# A helical minibinder on the phenylalanine patch of a CheW-like protein

A phenylalanine on a β-strand marks this site on the target, an archaeal CheW-like domain-containing protein. Around its ring lie a loop rich in isoleucine and leucine, and strands bearing valine, threonine and glutamate. All structures and outcomes described here are computed predictions, untested by experiment.

Target sequence: MNIEDVASESFLLIFEVSGRILGARASEVREVNKIESITRIPILKKPFIGFTNLHGDVVTLLDIGVMFFNKECKGSYIITVDHSNEHYGILIERVVDVIRPRADIFIRPEMSTVPEVENYTLAYISYKEKAVVPIISLENVIKAASSEVTQL

Starting binder, 94 residues: NKEDFKKYLKEILEGAGGKFKKKVLEQFGEEEEEVVEEELEEALKKAMDEIEEELKGEDIKNPKDMQKFLVKALKKMYKVIFEKAEEIRRRRRQ

Modelled complex:
Amino acid sequence: MNIEDVASESFLLIFEVSGRILGARASEVREVNKIESITRIPILKKPFIGFTNLHGDVVTLLDIGVMFFNKECKGSYIITVDHSNEHYGILIERVVDVIRPRADIFIRPEMSTVPEVENYTLAYISYKEKAVVPIISLENVIKAASSEVTQL
Amino acid sequence: NKEDFKKYLKEILEGAGGKFKKKVLEQFGEEEEEVVEEELEEALKKAMDEIEEELKGEDIKNPKDMQKFLVKALKKMYKVIFEKAEEIRRRRRQ
């Protein structure tokens, strides 16, 4: 993965899922919405939750907290991402911040604090000089989730 | 094998269809419910028939293939019922 791809973004989205702080390139995000209802489909295995109807569009909901941390996300917000002509929604607890990347915030990977997402991490940043935040590829996460539907 | 998956799929789609139908019916009034429910059931039946036909053309070799098809089928069922509901609402507004 390449720090230069992340550094060229106008903004990074910083968010919380299952007690962990992660980030993503804003260019991968269509929008962030609060959702009021989820049509849950229990026979679908992690990370699939079910579906919601967002402004007339069917959005497939994913719980990446379960995917990576084996801990259900308890939020009511979704980050919507389009992938392969499909609408996906990643459930999150909240948006923490939207920041402009600067060269001086990028740090070396020897300080991985979220090893569960290492294979999806594009870069690590120092957030407010207190936390190391992995900036993950939402496209790669969704691709993995779509191809890793669990056995029934 | 594919025949066992077909039985399983049918059971899942029938259950999910009922759940989707109930959720959509909550958006209509009590006096409309019986007629709207009939239209929704017809749409779901048609969708299930189409899904069964699509399964015949699928090369299902392993559990991962089965799961990919199941997700696709459930999404189709969900989409069909909400589209039918919007169609019904549109007609009633006219």
């Amino acid at each position: 993965m390449n720090i230069e791809d992340v550094a060229s973004e106008s903004f990074l989205l910083i968010f919380e899922v299952s007690g962990r702080i992660l980030g993503a390139r804003a260019s991968e995000v269509r929008e962030v919405n609060k959702i009021e209802s989820i049509t849950r489909i229990p026979i679908l295995k992690k990370p699939f939750i079910g579906f919601t109807n967002l402004h007339g569009d069917v959005v497939t909901l994913l719980d990446i907290g379960v995917m990576f941390f084996n801990k259900e996300c308890k939020g009511s917000y979704i980050i919507t991402v389009d992938h392969s002509n499909e609408h996906y929604g990643i459930l999150i607890e909240r948006v923490v911040d939207v920041i402009r990347p600067r060269a001086d915030i990028f740090i070396r990977p020897e300080m991985s604090t979220v090893p569960e997402v290492e294979n999806y991490t594009l870069a690590y940043i120092s957030y407010k000089e207190k936390a190391v935040v992995p900036i993950i590829s939402l496209e790669n996460v969704i691709k993995a989730a779509s191809s890793e539907v669990t056995q029934l | 094998n594919k025949e066992d998956f077909k039985k399983y799929l049918k059971e899942i789609l029938e259950g999910a269809g009922g759940k989707f139908k109930k959720k959509v019916l909550e958006q209509f009034g009590e006096e409309e419910e019986e007629v709207v429910e009939e239209e929704l059931e017809e749409a779901l039946k048609k969708a299930m028939d189409e899904i069964e036909e699509e399964l015949k053309g699928e090369d299902i070799k392993n559990p991962k293939d089965m799961q990919k098809f199941l997700v696709k089928a459930l999404k189709k069922m969900y989409k069909v019922i909400f589209e039918k509901a919007e169609e019904i609402r549109r007609r009633r507004r006219q």

The binder meets the target with helices 1 and 3. Helix 1 lies along the target loop from Thr39 to Ile43, while helix 3 crosses the target's Phe51 and Val58. Each candidate makes one or more swaps in the incumbent, the best design so far, and is compared with it.

## Where helix 3 crosses the strands

Introducing F20H, K23D and Y78R into the binder greatly decreases its predicted affinity. In the incumbent, helix 1 residues Phe20 and Lys23 rest against target Thr39, with Phe20 also reaching target Ile41. On helix 3, Tyr78 covers the target's Thr39, Phe51, Thr52 and Val58 and hydrogen bonds to its Asn53 backbone. The candidate cannot be placed reliably on the target. Polar and charged replacements probably suit this largely nonpolar surface poorly, but no swap can be singled out.

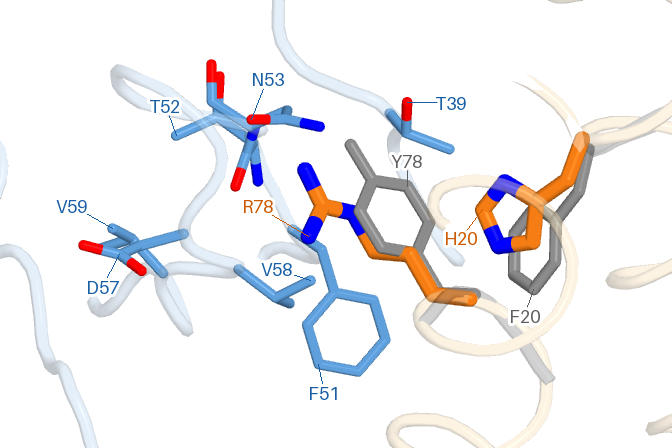
Y78R and F20H laid onto the earlier pose near target Thr39, Phe51 and Val58, with old side chains gray, new ones orange and target residues blue. Dashes in these pictures mark polar contacts in a single prediction; the discussion ignores those that don't recur across predictions.

As a result of L74Q, K75Q and F82Y, all on helix 3, computed affinity falls sharply. Binder Leu74 normally sits among target Ile41, Leu44 and Phe51, and binder Phe82 meets target Asn53. Binder Lys75 lies across the target's Phe51 and Val58, hydrogen bonds to its Thr60 and forms a salt bridge with its Glu86. Again no dependable pose emerges. Glutamine would bring an amide into a greasy patch at 74 and remove the charge at 75, and either could be costly.

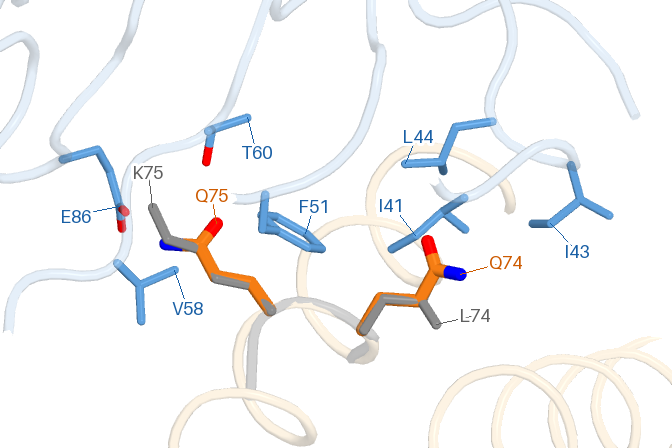
K75Q and L74Q laid onto the earlier pose beside target Leu44, Phe51, Thr60 and Glu86.

Following K79R, the target is expected to be bound about as well as by the incumbent. Lysine and arginine at this helix 3 position both lean on target Val58, so one long, positive side chain seems to stand in for the other. The starting design stays.

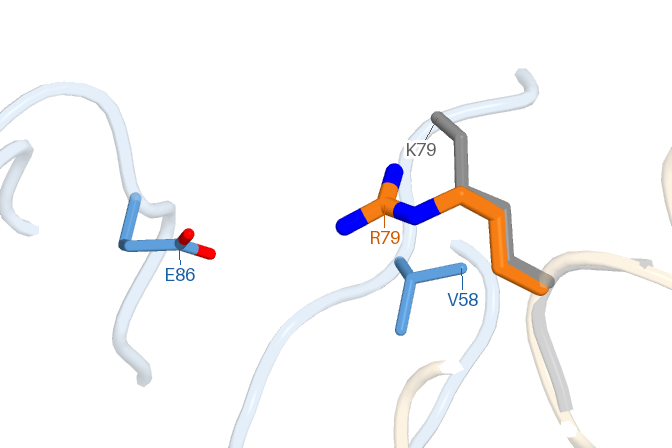
K79R beside target Val58 and Glu86.

## The hydrophobic loop and its neighbours

Modelled binding affinity following A16Y turns out much higher. Ala16, on binder helix 1, has no lasting contact with the target, whereas Tyr16 lies against the target loop at Ile41, Pro42 and Ile43. Binder Val71 also gains contact with target Leu44. The broad ring probably covers nonpolar surface that a methyl group cannot reach, and proline is a common partner for aromatic faces. This candidate becomes the incumbent.

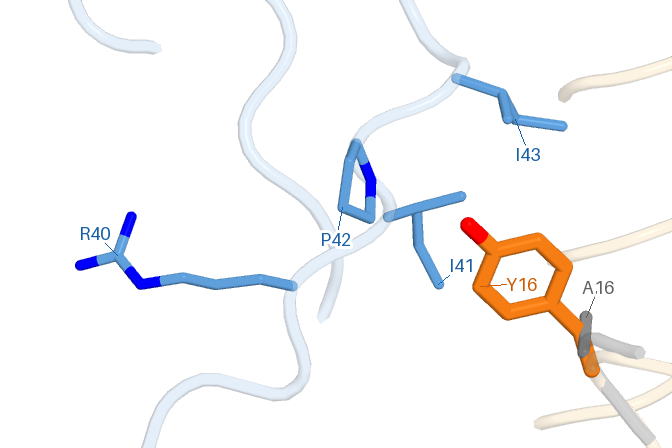
A16Y beside target Ile41, Pro42 and Ile43.

Introducing L74Y and K75I into helix 3 greatly lowers predicted affinity. In the incumbent, binder Leu74 touches target Ile41 and Phe51, and binder Lys75 reaches target Thr60 and Glu86. The candidate has no trustworthy pose, so its contacts are unknown. Tyrosine may be too bulky at 74, and isoleucine cannot supply lysine's hydrogen bond or salt bridge.

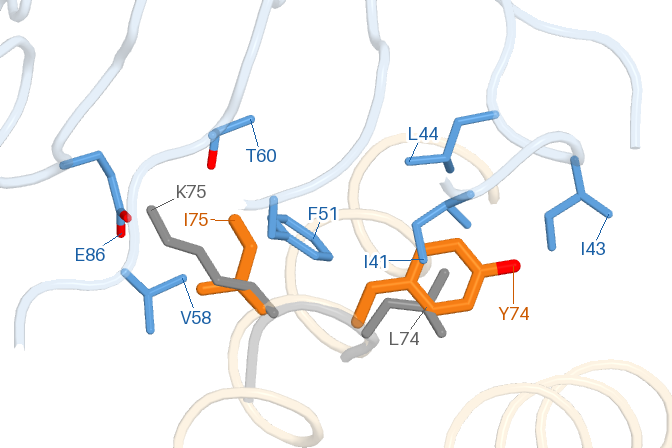
K75I and L74Y laid onto the earlier pose near target Ile41, Phe51, Thr60 and Glu86.

As a result of P63L, L70M and F82K, spread along helix 3, predicted affinity decreases. Binder position 63 makes no steady contact before or after. Met70 keeps leucine's contact with target Leu44 and adds target Ile43, but Lys82 only grazes target Asn53, where phenylalanine sat closely. Binder Lys23 also loses a hydrogen bond to target Thr39. These losses may outweigh methionine's extra reach, though the swaps are not separated.

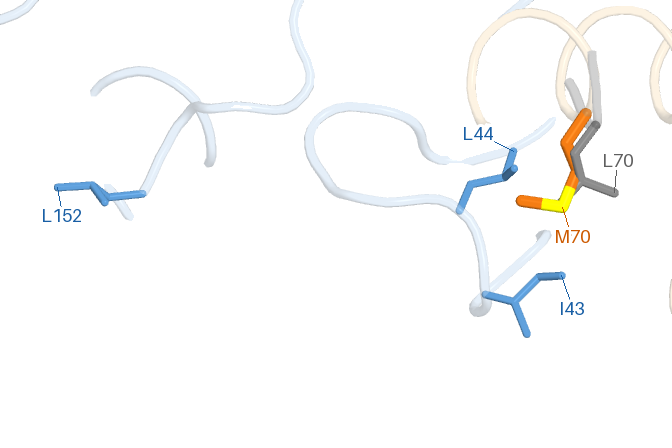
L70M beside target Ile43, Leu44 and Leu152.

## Between Phe51 and Glu86 of the target

Following K75P, the target is predicted to be bound less well than by the incumbent. Binder Pro75 still touches the target's Phe51 but gives up its Val58, Thr60 and Glu86. Binder Tyr78 loses its hold on target Phe51, Thr52 and Asn53, while binder Gln67 picks up target Leu44 and the Lys45 backbone. Besides removing a charged tip, proline lacks a backbone NH and may distort helix 3, which would account for the more distant changes.

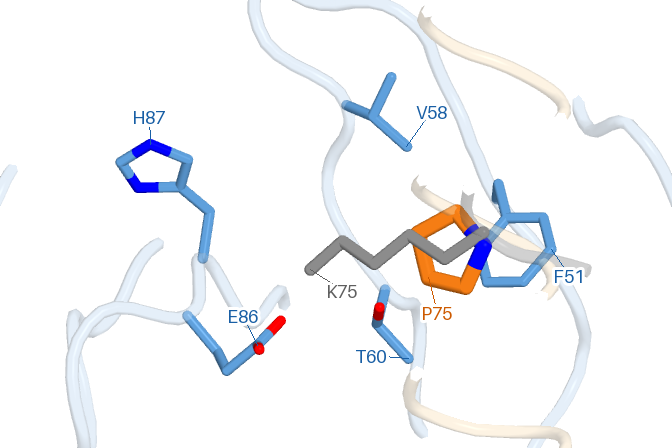
K75P beside target Phe51, Val58, Thr60 and Glu86.

Computed affinity following Y16N and K75A turns out far lower. Binder Asn16 loses the tyrosine's contacts with target Ile41, Pro42 and Ile43, and binder Ala75 retains only target Phe51. Shortening both side chains appears to loosen both helices at once, in unknown shares. The A16Y design remains the incumbent.

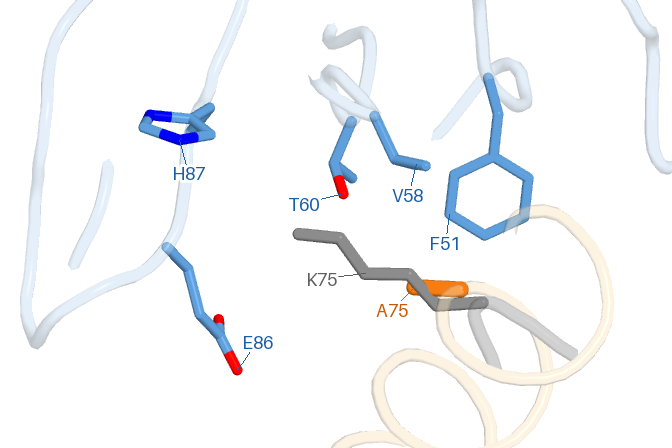
K75A beside target Phe51, Val58, Thr60 and Glu86.

## Around the target's Leu44 and C-terminal tail

Introducing K64R, M66F and V71N into helix 3 decreases modelled affinity. Arg64 loses the contact and backbone hydrogen bond that lysine makes with target Ser147, and position 66 stays out of steady contact. Asn71 still meets target Leu44, but now sets a polar amide against a hydrocarbon side chain. The changes at 64 and 71 are both plausible causes. New contacts from binder Gln67 and Leu74 to target Ile43 do not make up the difference.

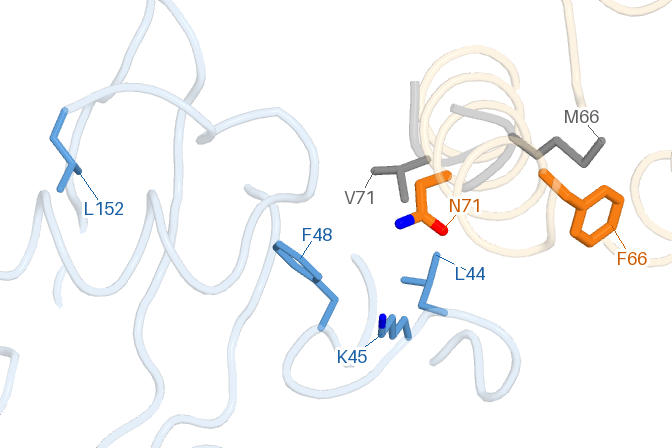
V71N and M66F with target Leu44, Lys45, Phe48 and Leu152.

As a result of F5W, Q67R and L74F, expected affinity drops. Position 5, on binder helix 1, has no steady contact with either ring. Binder Gln67 only brushes target Leu44, Lys45, Phe48 and Glu148, whereas Arg67 settles against target Thr150. Binder Phe74 adds target Ile43 and Leu44 to leucine's contacts, yet its neighbour Lys75 loses the hydrogen bond to target Thr60. The larger ring may nudge the helix out of position, although the other swaps could contribute.

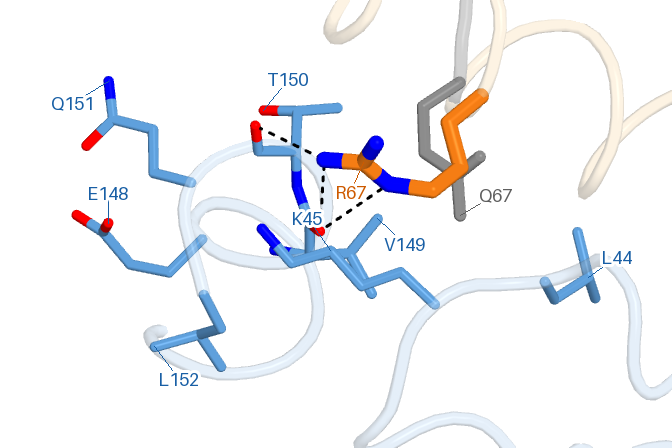
Q67R among target Leu44, Lys45, Glu148 and Thr150.

Following V71I and F82L on helix 3, the target is predicted to be bound better than by the incumbent. Ile71 keeps valine's contact with target Leu44 and extends to target Phe48 and Phe51, while Leu82 meets target Asn53 as phenylalanine did. Binder Gln67 and Lys75 gain hydrogen bonds to the target backbone at Lys45 and His87, respectively. Binder Tyr78 moves its hydrogen bond from target Asn53 to Thr39 and leaves target Thr52. Isoleucine's extra carbon plausibly improves the nonpolar fit, but the gain belongs to the pair, and both swaps are carried forward.

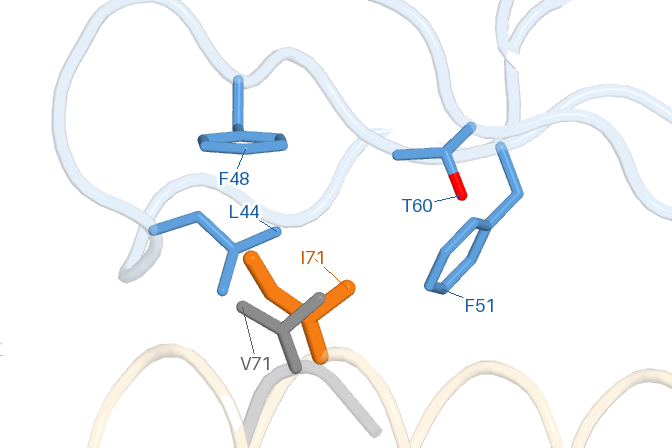
V71I beside target Leu44, Phe48 and Phe51.

## The centre of the patch and its acidic edge

Predicted binding affinity following L74Y turns out much lower. In this incumbent binder Leu74 rests on target Phe51, and Tyr74 also reaches target Ile41, Ile43 and Leu44. Elsewhere, however, binder Tyr16 parts from target Ile43, binder Phe20 from target Ile41, and binder Gln67 from the target's Lys45 backbone. The ring probably crowds the centre and displaces its neighbours, in keeping with the earlier candidates carrying an aromatic residue here. A side chain can touch more of the target while the interface as a whole suffers.

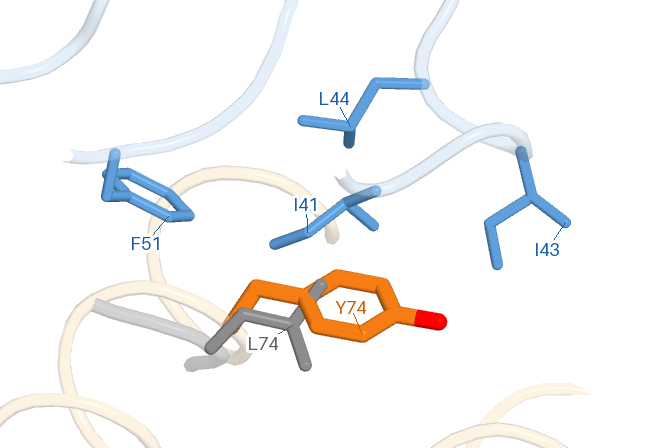
L74Y among target Ile41, Ile43, Leu44 and Phe51.

Introducing Q27E, K75R and K79R into the binder increases its computed affinity. Position 27, on helix 1, has no steady target contact in either form. Arg75 preserves lysine's interactions with the target's Phe51, Val58, Thr60 and Glu86, and now also lies against that glutamate, though the bond to target His87 goes. Where Lys79 only skims target Val58, Arg79 rests on it and forms its own salt bridge with target Glu86. K79R alone was neutral in the starting design, so the benefit may come from Arg75 or from the arginines sharing the carboxylate. All three swaps enter the incumbent.

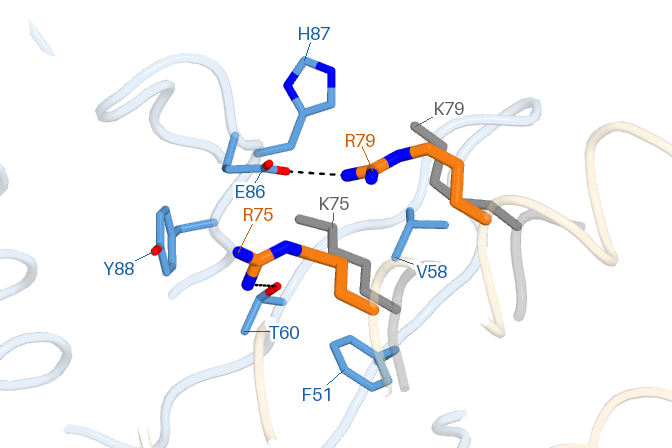
K75R and K79R beside target Phe51, Val58, Thr60 and Glu86.

## Across the loop and strands

As a result of F20L and Q67N, modelled affinity decreases steeply. On binder helix 1, Leu20 fails to keep the phenylalanine's contacts with target Thr39 and Ile41. On helix 3, Gln67 hydrogen bonds to the target's Lys45 backbone, whereas the shorter Asn67 engages target Val149 and the Thr150 backbone. Binder Ile71 loses target Leu44, although binder Tyr78 gains packing against target Thr39. Both swaps seem to weaken the grip on the loop.

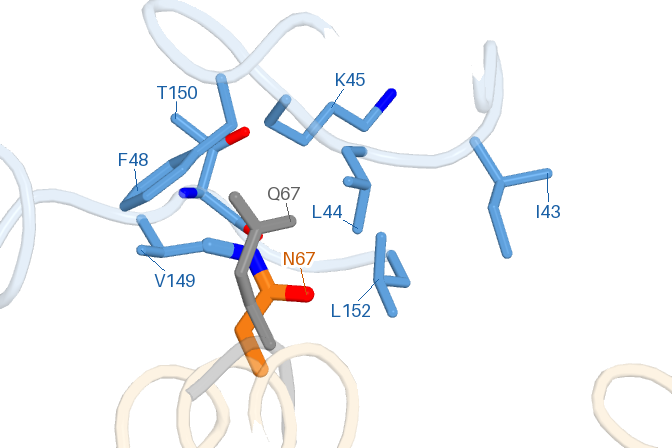
Q67N with target Leu44, Lys45, Val149 and Thr150.

Following R75G, the target is expected to be bound more weakly than by the incumbent. Binder Gly75 hardly reaches target Phe51 and Val58, and the bonds to target Thr60 and Glu86 disappear. This supports the reading that the position needs both a long stem and a positive tip. Glycine's flexibility may also destabilize helix 3.

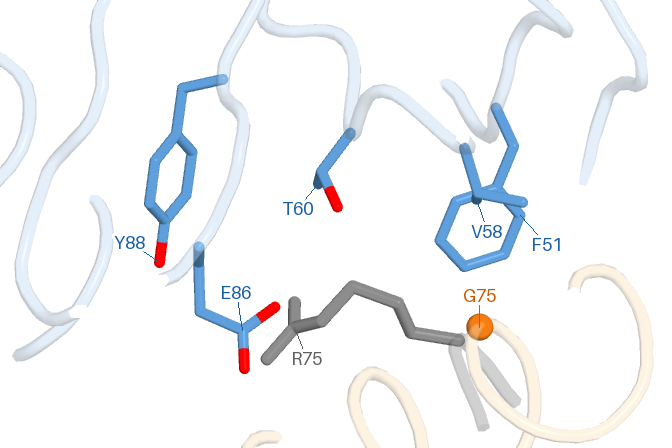
R75G beside target Phe51, Val58, Thr60 and Glu86.

Predicted affinity following K19E, P63E and A73G turns out essentially unchanged. Binder positions 19, on helix 1, and 73, on helix 3, lack steady target contacts before and after. Binder Pro63 lightly touches target Val149, while Glu63 forms a salt bridge with target Lys45. An ion pair at the rim may be worth little in competition with water, or the other swaps may offset it. None is kept.

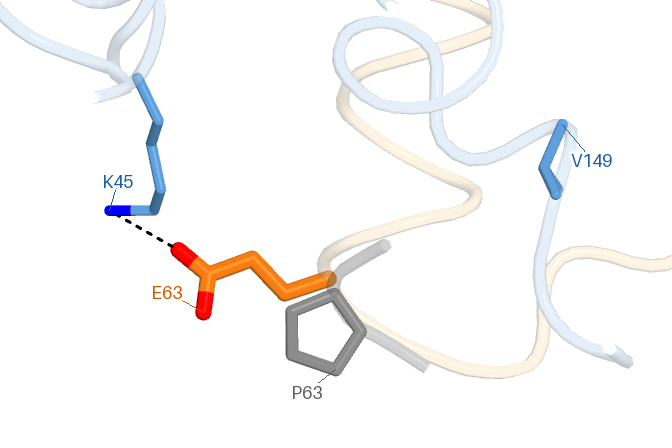
P63E beside target Lys45 and Val149.

Introducing F20L, E41K and Y78F into the binder greatly reduces its expected affinity. Binder position 41, on helix 2, makes no steady contact either way. Leu20 again loses target Thr39 and Ile41. Phe78 lies against target Thr39, Phe51 and Val58, but lacks the tyrosine's hydrogen bond to that threonine. F20L is the common factor in this large loss and the one with Q67N, which makes it a likely cause, though it is never tried alone.

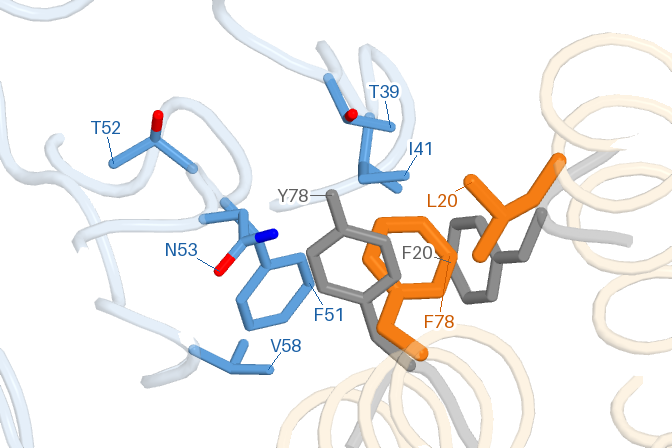
Y78F and F20L with target Thr39, Ile41, Phe51 and Val58.

## The whole interface

The best design carries A16Y, Q27E, V71I, K75R, K79R and F82L. It is predicted to bind far better than the starting design, and its interface is modelled with confidence.

Final sequence: NKEDFKKYLKEILEGYGGKFKKKVLEEFGEEEEEVVEEELEEALKKAMDEIEEELKGEDIKNPKDMQKFLIKALRKMYRVILEKAEEIRRRRRQ

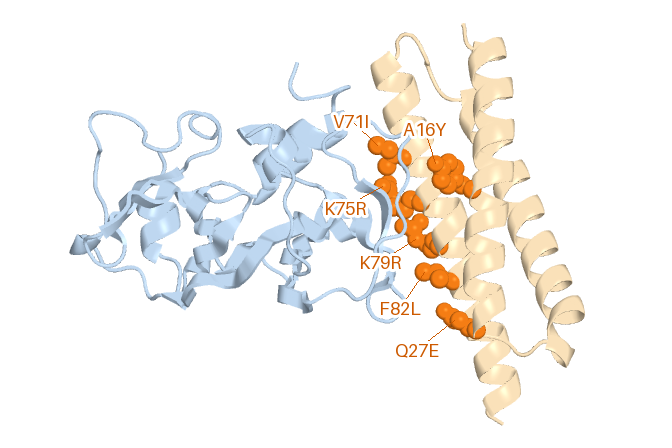
The final complex, with the target pale blue, the binder pale orange and the side chains that differ from the start as orange spheres.

On binder helix 1, the predictions favor aromatic rings over the target loop from Thr39 to Ile43. Tyr16 is the clearest case, being the only gain traced to a single swap. Phe20 appears worth keeping beside it, since leucine does not hold the loop.

On binder helix 3, they favor medium-sized aliphatic side chains at the centre: Ile71 against target Leu44 and Phe48, and Leu74 against target Ile41 and Phe51. Binder position 75 does best with a long, positive side chain that crosses target Phe51 and Val58 to reach Thr60 and Glu86, and the best design uses arginine both there and at 79. Binder Tyr78 combines packing on the strands with a hydrogen bond to target Thr39, while binder Lys64, Gln67 and Leu82 hold the margins. The evidence for these last four residues, as for Phe20 and Ile71, comes only from combined swaps.

The predictions argue against aromatic bulk at binder position 74, short or helix-breaking residues at 75 and, less directly, small polar or charged replacements for the side chains covering the hydrophobic patch. They favor added contacts that cover unused nonpolar surface while leaving the hold on the target's loop and strands intact.